# Design review: a minibinder for a dinitrogenase cofactor biosynthesis domain

The target was the dinitrogenase iron-molybdenum cofactor biosynthesis domain-containing protein.

Target sequence: MKIAISSIGKNIESKVSDVFGRCPYFIIAEIENKKIGKTEAIKNESTDQMSGAGIATAQLIAEKNVRAVITGNVGPRALDVLKQFKIEIYSGEGIVKDVLQAFIEGKLKKIL

Starting binder sequence: SVAAIDAVLIKEAIARMLSMSGPGAKQRRLRVIRRYLRTTNELRRTAKALGIPLEPEPDDDDAAQ

This is the structural model for those sequences.
Amino acid sequence: MKIAISSIGKNIESKVSDVFGRCPYFIIAEIENKKIGKTEAIKNESTDQMSGAGIATAQLIAEKNVRAVITGNVGPRALDVLKQFKIEIYSGEGIVKDVLQAFIEGKLKKIL
Amino acid sequence: SVAAIDAVLIKEAIARMLSMSGPGAKQRRLRVIRRYLRTTNELRRTAKALGIPLEPEPDDDDAAQ
């Protein structure tokens, strides 16, 4: 399965972003047999866009066919859009790699 | 106001997506969201060109507590 993690940098050693809609990057990780597989960093072009940054970011994530997002805060508009695509949302903080491992172990709080 | 119109547009987009089901619903929902984003972007551009003051764009994430 694929999951997305909001990140302040391009690699799994970066910190999870405390926001969803205007975070600089997402790391897309494949989880296979309870371990971290292939990862990819994507730049969030919505960071500096005019209106609907949270919504534009949610659309970007929906296009990636991820099952879940790990992030800090998510605004209500972005949350509503992610729900329409049946994307789960988990709360995470700290290093992306550690948060990915915590997700695999079922330790992250599901936001909605 | 521009913010008030935008709120109506996103509410309408959400309602349209809720009515979509079956095969291809994901792609139809993506088209709805893309249309919303083009429309709201055009609205803000037009308001700026006409000299209508724009409210600062609220950070959607700031509403989370």

All structures and binding outcomes here came from predicted complexes, and none was measured.

## 1. Position 37

The first mutant changed L to D at position 37, in the binder's second helix, where leucine had rested against target A56. With this replacement in place, predicted binding was far weaker than for the starting design, which remained the incumbent. No reliable bound structure emerged. Burying a carboxylate where a nonpolar side chain had sat was probably too costly.

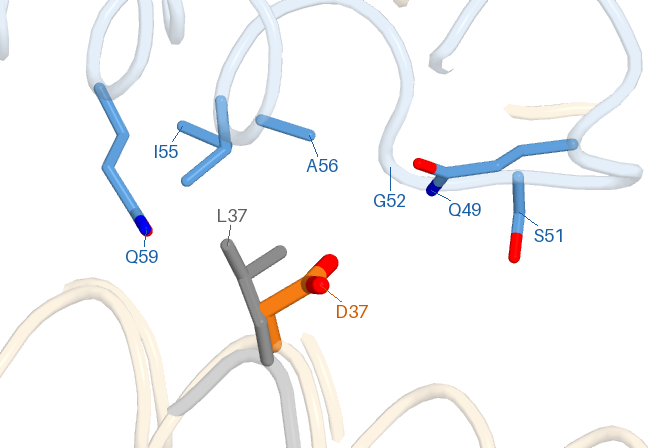
L to D at binder position 37, with the old side chain in gray, the new one in orange and target residues, including G52, I55 and A56, in blue. Dashes in these pictures mark polar contacts in a single prediction; a bond that most other predictions lack is treated as absent in the text.

## 2. Positions 26, 37 and 60

This mutant combined K to H at position 26, L to Y at position 37 and D to F at position 60. In the second helix, K26 had touched target F85 and hydrogen-bonded to N65 and the A62 backbone, while L37 had met target A56. Loop residue D60 had lain against target R77.

Engineered this way, the binder was predicted to be a far looser partner than the incumbent, and it could not be placed with confidence. Tyrosine may have been too bulky at 37, but no replacement could be blamed alone.

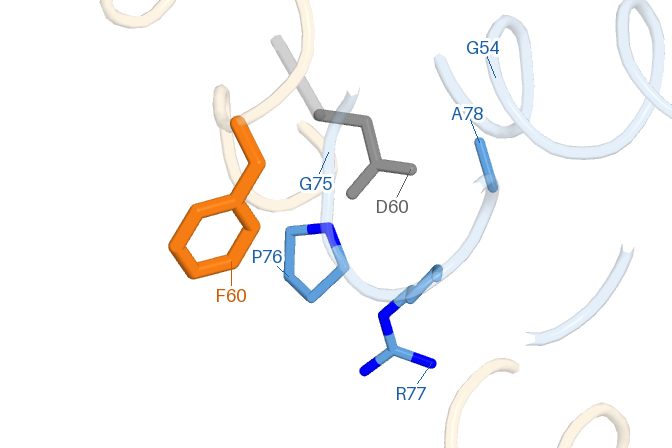
D to F at binder position 60, with target G75, P76 and R77.

## 3. Position 29

The replacement was R to K at position 29, where the second-helix arginine had leaned on target Q84 and F85. The computed binding call was an improvement, and this mutant became the incumbent.

K29 kept those neighbors and hydrogen-bonded to the target's Q84 backbone, while binder D60 gained bonds to the backbone of target G54 and I55. The slimmer lysine may have presented its charge to the Q84 carbonyl more easily.

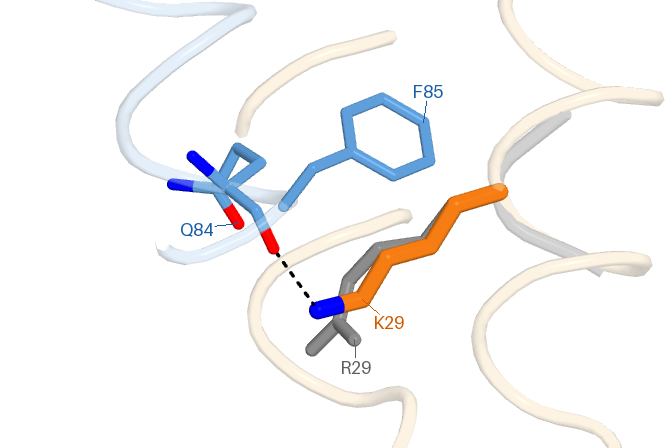
R to K at binder position 29, with target Q84 and F85.

## 4. Positions 17, 26 and 57

Next came M to I at position 17, K to R at position 26 and E to D at position 57. First-helix M17 had touched target Q84, and K26 had engaged target A62, N65 and F85. Loop residue E57 had met target S51 and bonded to the G52 backbone.

Compared with the incumbent, the mutant showed a loss of predicted affinity and was dropped. I17 and D57 preserved their predecessors' contacts, and R26 bonded to the backbone of target A62 and E63 but merely touched N65. Binder I14 lost target D80 and V81, and binder I33 lost target I55, suggesting that the helices sat less snugly.

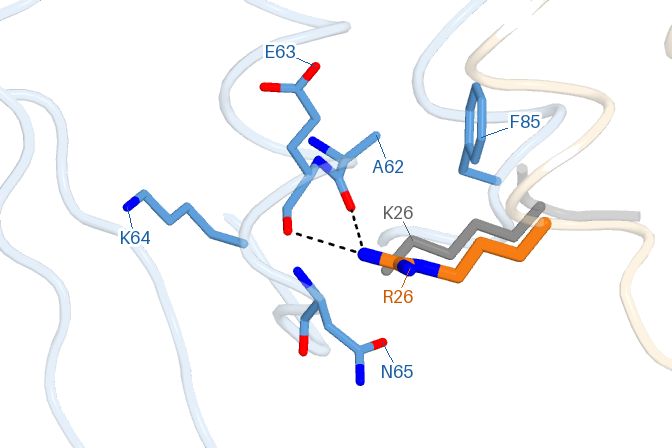
K to R at binder position 26, with target A62, E63, N65 and F85.

## 5. Position 33

This mutant changed I to Y at position 33, where the second-helix isoleucine had nestled among target I55, Q59 and V81. The prediction marked it as strongly affinity-lowering, so the incumbent stayed. No dependable complex was obtained. This largely nonpolar site probably lacked room for a phenol ring.

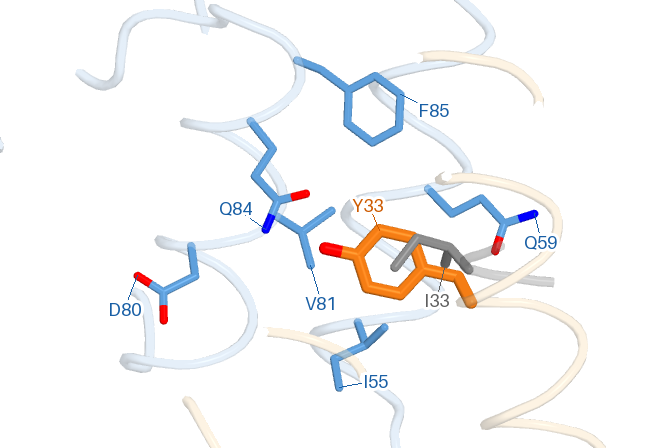
I to Y at binder position 33, with target I55, Q59, V81 and F85.

## 6. Position 34

The replacement was R to T at position 34, in the second helix. The arginine had touched target Q59 and formed a salt bridge with E63. The modelled complex was likely about as tight as that of the incumbent, which was retained.

T34 hydrogen-bonded to target Q59, and binder D60 lost its hold on target G54 and I55. The salt bridge appeared dispensable, perhaps because the new bond compensated.

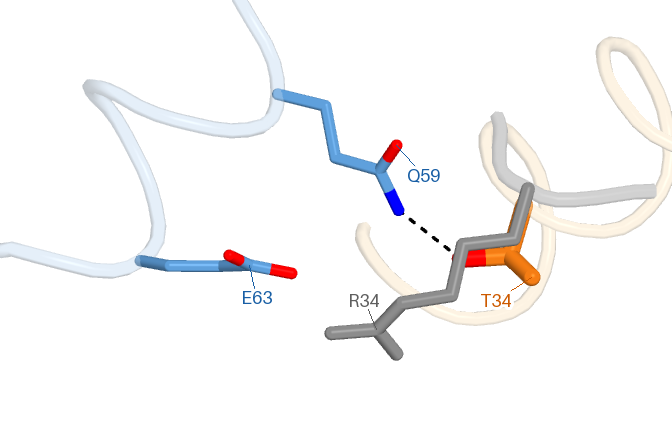
R to T at binder position 34, with target Q59 and E63.

## 7. Positions 17, 18 and 30

This mutant carried M to W at position 17, L to V at position 18 and L to F at position 30. First-helix M17 and L18 had touched target Q84, and second-helix L30 had rested on target E63 and F85.

With these in place, predicted binding was far weaker than for the incumbent, and no trustworthy arrangement was found. The added rings may have crowded target Q84 and F85, although their effects could not be separated from the valine's.

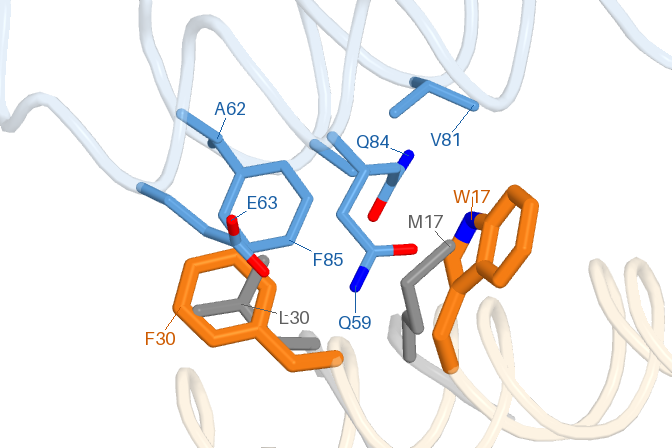
L to F at binder position 30 and M to W at position 17, with target E63, V81, Q84 and F85.

## 8. Position 36

The replacement was Y to N at position 36. In the incumbent, this second-helix tyrosine lay against target I55 and hydrogen-bonded to R77. The target was predicted to find the mutant a looser partner, so tyrosine stayed.

N36 made no lasting contact, presumably being too short. Binder D6, I33 and E57 also lost contacts with target R77, I55 and S51, respectively. New bonds from binder D60 to the backbone of target R77 and A78 apparently did not make up the difference.

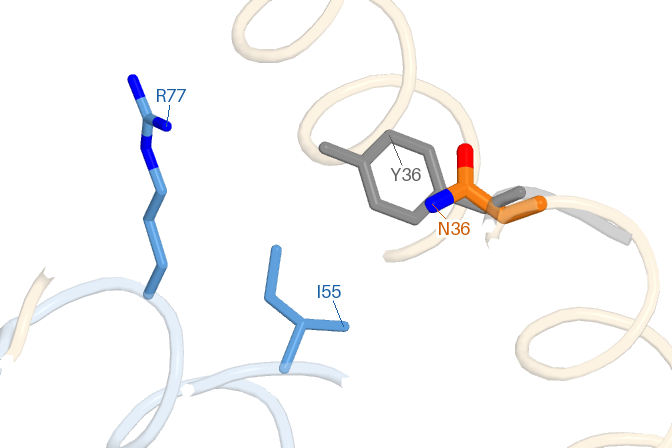
Y to N at binder position 36, with target I55 and R77.

## 9. Positions 33 and 57

This mutant paired I to V at position 33 with E to D at position 57. I33 had contacted target I55, Q59 and V81, and E57 had met target S51 and G52. Computed binding was judged improved, and both replacements entered the incumbent.

V33 sat against target Q59 and F85, while D57 hydrogen-bonded to target S51 as well as the G52 backbone. In the binder's loop, D59 engaged target G75 and R77 as D60 released target G54 and I55. The shorter side chains may have let the binder settle better. Neither was tested alone, and D57 had also appeared in the less favored fourth mutant.

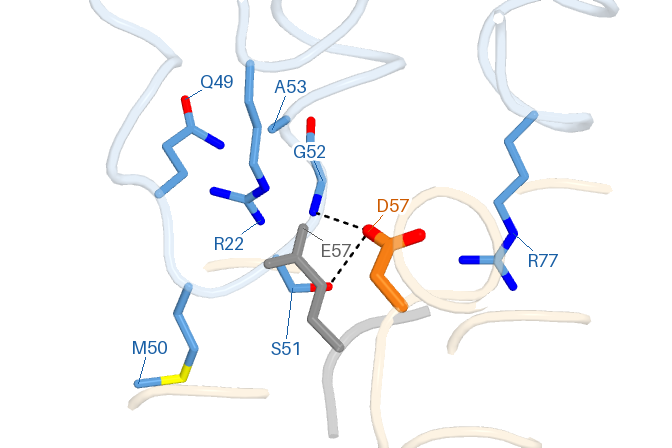
E to D at binder position 57, with target S51, G52 and R77.

## 10. Position 18

The replacement was L to T at position 18, where the first-helix leucine had leaned against target Q84. Relative to the incumbent, the mutant showed a gain in predicted affinity and took its place.

T18 hydrogen-bonded to target Q84 through both side chain and backbone. A polar partner probably suited the glutamine amide better than a hydrocarbon had.

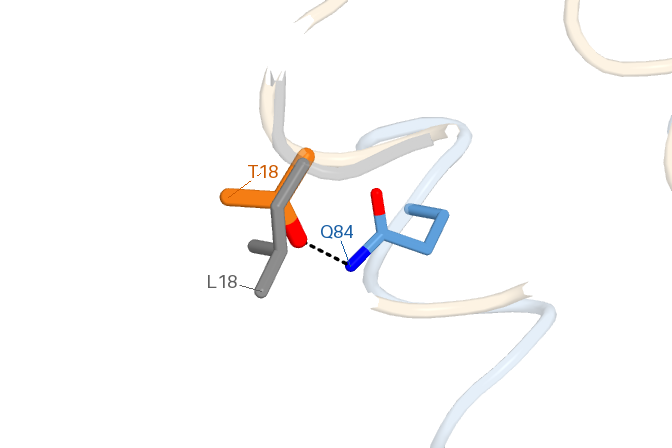
L to T at binder position 18, with target Q84.

## 11. Positions 6, 10 and 18

The first helix received D to E at position 6, I to F at position 10 and T to D at position 18. D6 had formed a salt bridge with target R77, I10 had touched target I55, and T18 had bonded to target Q84. The prediction classed the mutant as affinity-enhancing, and it became the incumbent.

F10 spread across target I55, R77, D80 and V81. D18 still hydrogen-bonded to target Q84, whereas E6 only grazed target R77. The ring's wider coverage was a plausible source of the gain, though no mutant isolated it.

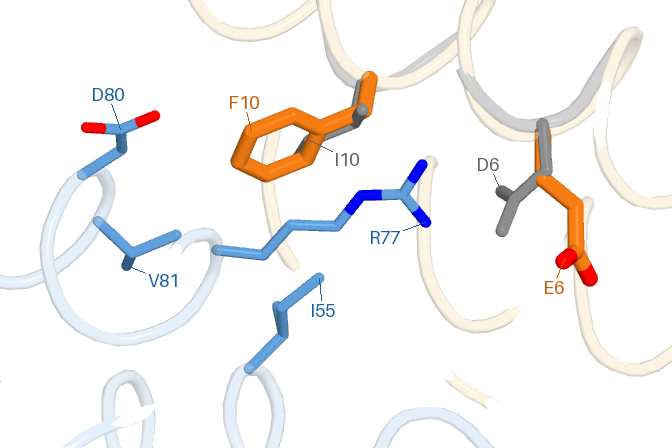
I to F at binder position 10 and D to E at position 6, with target I55, R77, D80 and V81.

## 12. Positions 10, 34 and 59

This mutant combined F to Y at position 10, R to T at position 34 and D to S at position 59. F10 had covered target I55, R77, D80 and V81, and R34 had paired with target E63. Loop residue D59 had touched target G75 and R77 and bonded to the backbone of R77 and A78. The modelled complex was likely far looser than the incumbent's.

Y10 hydrogen-bonded to target D80 but left V81, T34 bonded to target Q59, and S59 touched target I55 and R77 without the backbone bonds. Since T34 had been neutral in an earlier background, suspicion fell on positions 10 and 59.

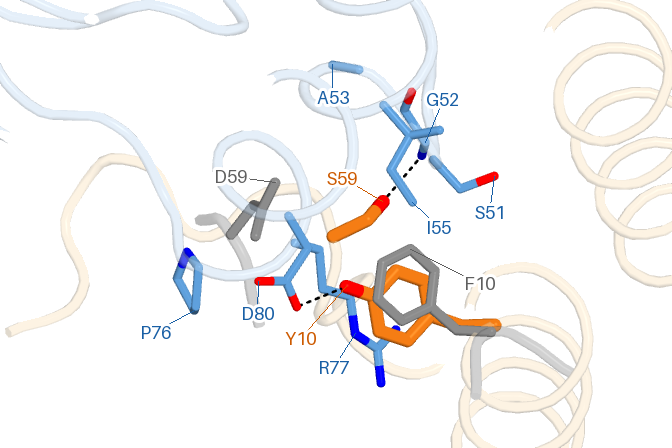
D to S at binder position 59 and F to Y at position 10, with target I55, R77 and D80.

## 13. Positions 44, 57 and 60

The replacements were R to S at position 44, D to M at position 57 and D to W at position 60. Second-helix R44 had lain along target M50 and bonded to S51. D57 had bonded to target S51 and G52, and D60 had formed a salt bridge with target R22. With these replacements in place, computed binding was weaker, and the incumbent stood.

The binder shifted, leaving S44 scarcely reaching target S51, M57 without a stable partner and W60 against target R77. Losing the polar anchors around target S51 probably contributed.

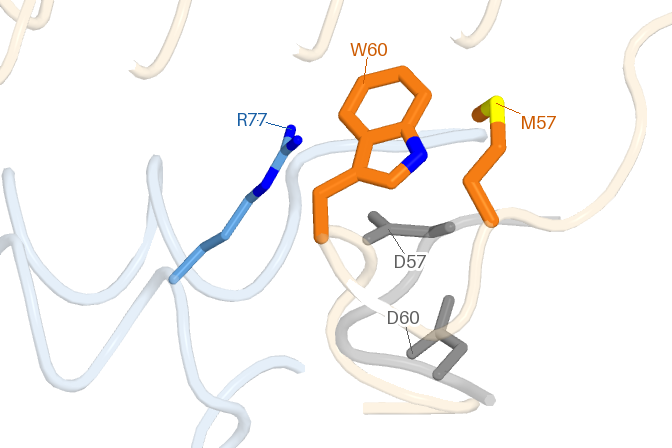
D to W at binder position 60 and D to M at position 57, with target R77 and the old binder overlaid on the new pose.

## 14. Position 64

This mutant changed A to F at position 64, near the binder's end, where alanine had brushed target P76. The binder was predicted to be an essentially unchanged partner, and the incumbent was kept. F64 only skimmed target V19, suggesting that the ring found nowhere to lodge.

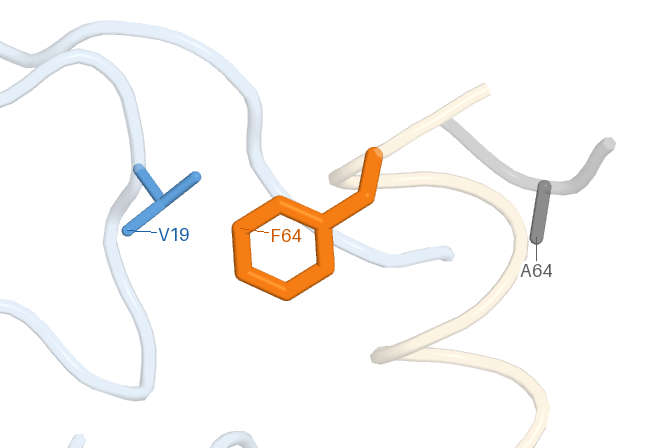
A to F at binder position 64, with target V19 and the old binder overlaid on the new pose.

## 15. Positions 44 and 59

The mutant joined R to F at position 44 with D to F at position 59. R44 had engaged target M50 and S51, and D59 had engaged target G75, R77 and A78. The computed call was weakened binding relative to the incumbent.

F44 touched target S51 and F59 touched target R77, but the hydrogen bonds at these positions were gone, as was that from binder D57 to target G52. New salt bridges from binder E6 and D57 to target R77 seemingly could not offset this.

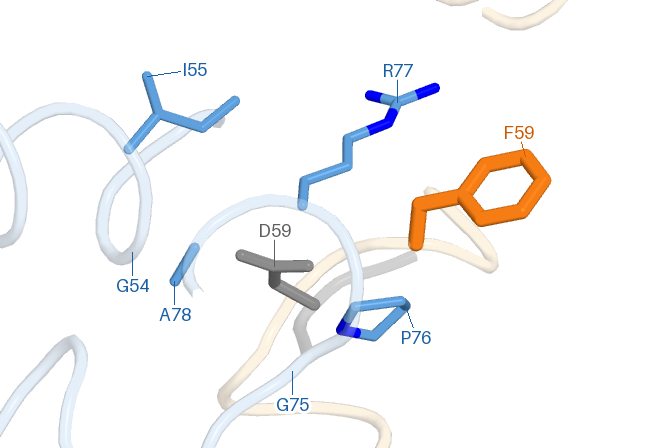
D to F at binder position 59, with target G75, R77 and A78.

## 16. Positions 17, 37 and 54

This mutant carried M to E at position 17, L to Q at position 37 and L to K at position 54. M17 had touched target Q84, L37 had fitted against target G52, I55 and A56, and binder loop residue L54 had lacked a consistent target contact.

Compared with the incumbent, it showed a large loss of predicted affinity, with no credible bound structure. A polar residue at 37 may again have spoiled the fit, though the other replacements could have contributed.

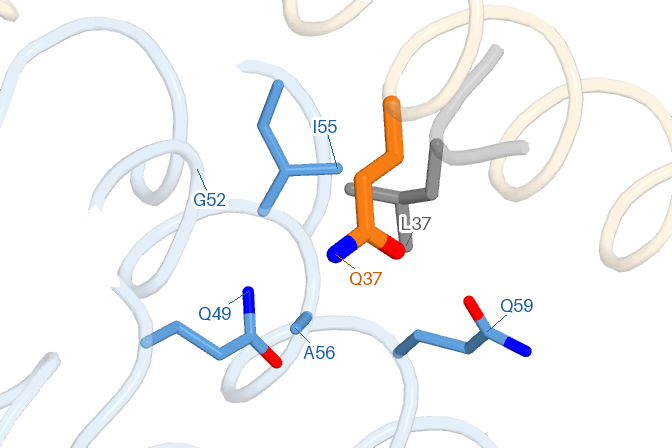
L to Q at binder position 37, with target G52, I55 and A56.

## 17. Position 41

The replacement was N to L at position 41, where the second-helix asparagine had hardly reached target S51. The prediction labelled it roughly affinity-preserving, and the incumbent remained. L41 made no persistent contact, so this position probably lay at the margin of the interface.

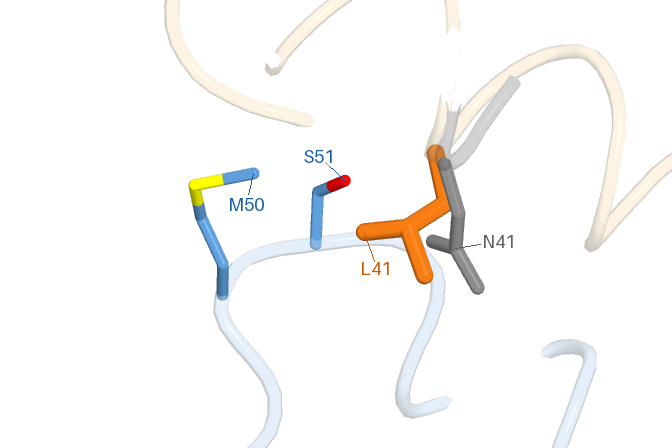
N to L at binder position 41, with target M50 and S51.

## The best design and what the predictions favored

The eleventh mutant was the best overall, with a confidently modelled interface and far better predicted binding than the start. It differed from the start in carrying E6, F10, D18, K29, V33 and D57.

Final binder sequence: SVAAIEAVLFKEAIARMDSMSGPGAKQRKLRVVRRYLRTTNELRRTAKALGIPLEPDPDDDDAAQ

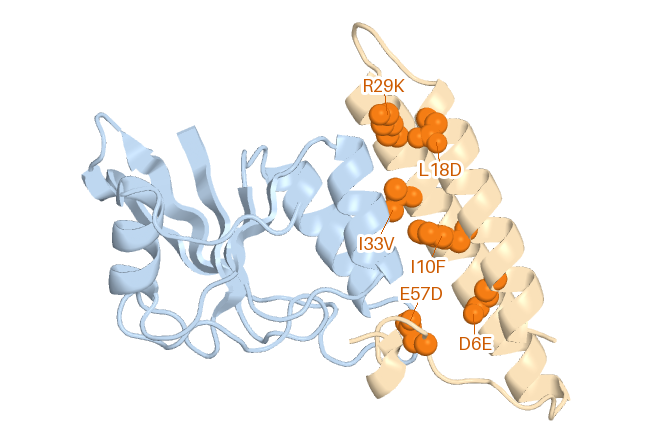
The whole final complex, with the target in pale blue, the binder in pale orange and the side chains that differ from the start as orange spheres.

The predictions favored a closely fitted nonpolar center: binder F10 across target I55 and V81, Y36 on target I55, a compact aliphatic residue at 33, and leucine at 37 against target G52, I55 and A56. Binder M17 and L30 extended that packing to target Q84 and F85.

Around this center they favored hydrogen bonding: a small polar residue at 18 and lysine at 29 for target Q84, lysine at 26 for target A62 and N65, arginine at 44 and aspartate at 57 for target S51, and aspartate at 59 for the backbone of target R77 and A78. The preferences at 10, 17, 26, 30, 44, 57 and 59 rested only on combined replacements.

Binder positions 34, 41 and 64 tolerated the single replacements tried, without predicted gain. The predictions argued most directly against aspartate at 37, tyrosine at 33 and asparagine at 36. More tentatively, they disfavored bulky rings at 17 and 30, tyrosine at 10, and trading the hydrogen-bonding residues at 44, 57 and 59 for hydrophobic ones or serine.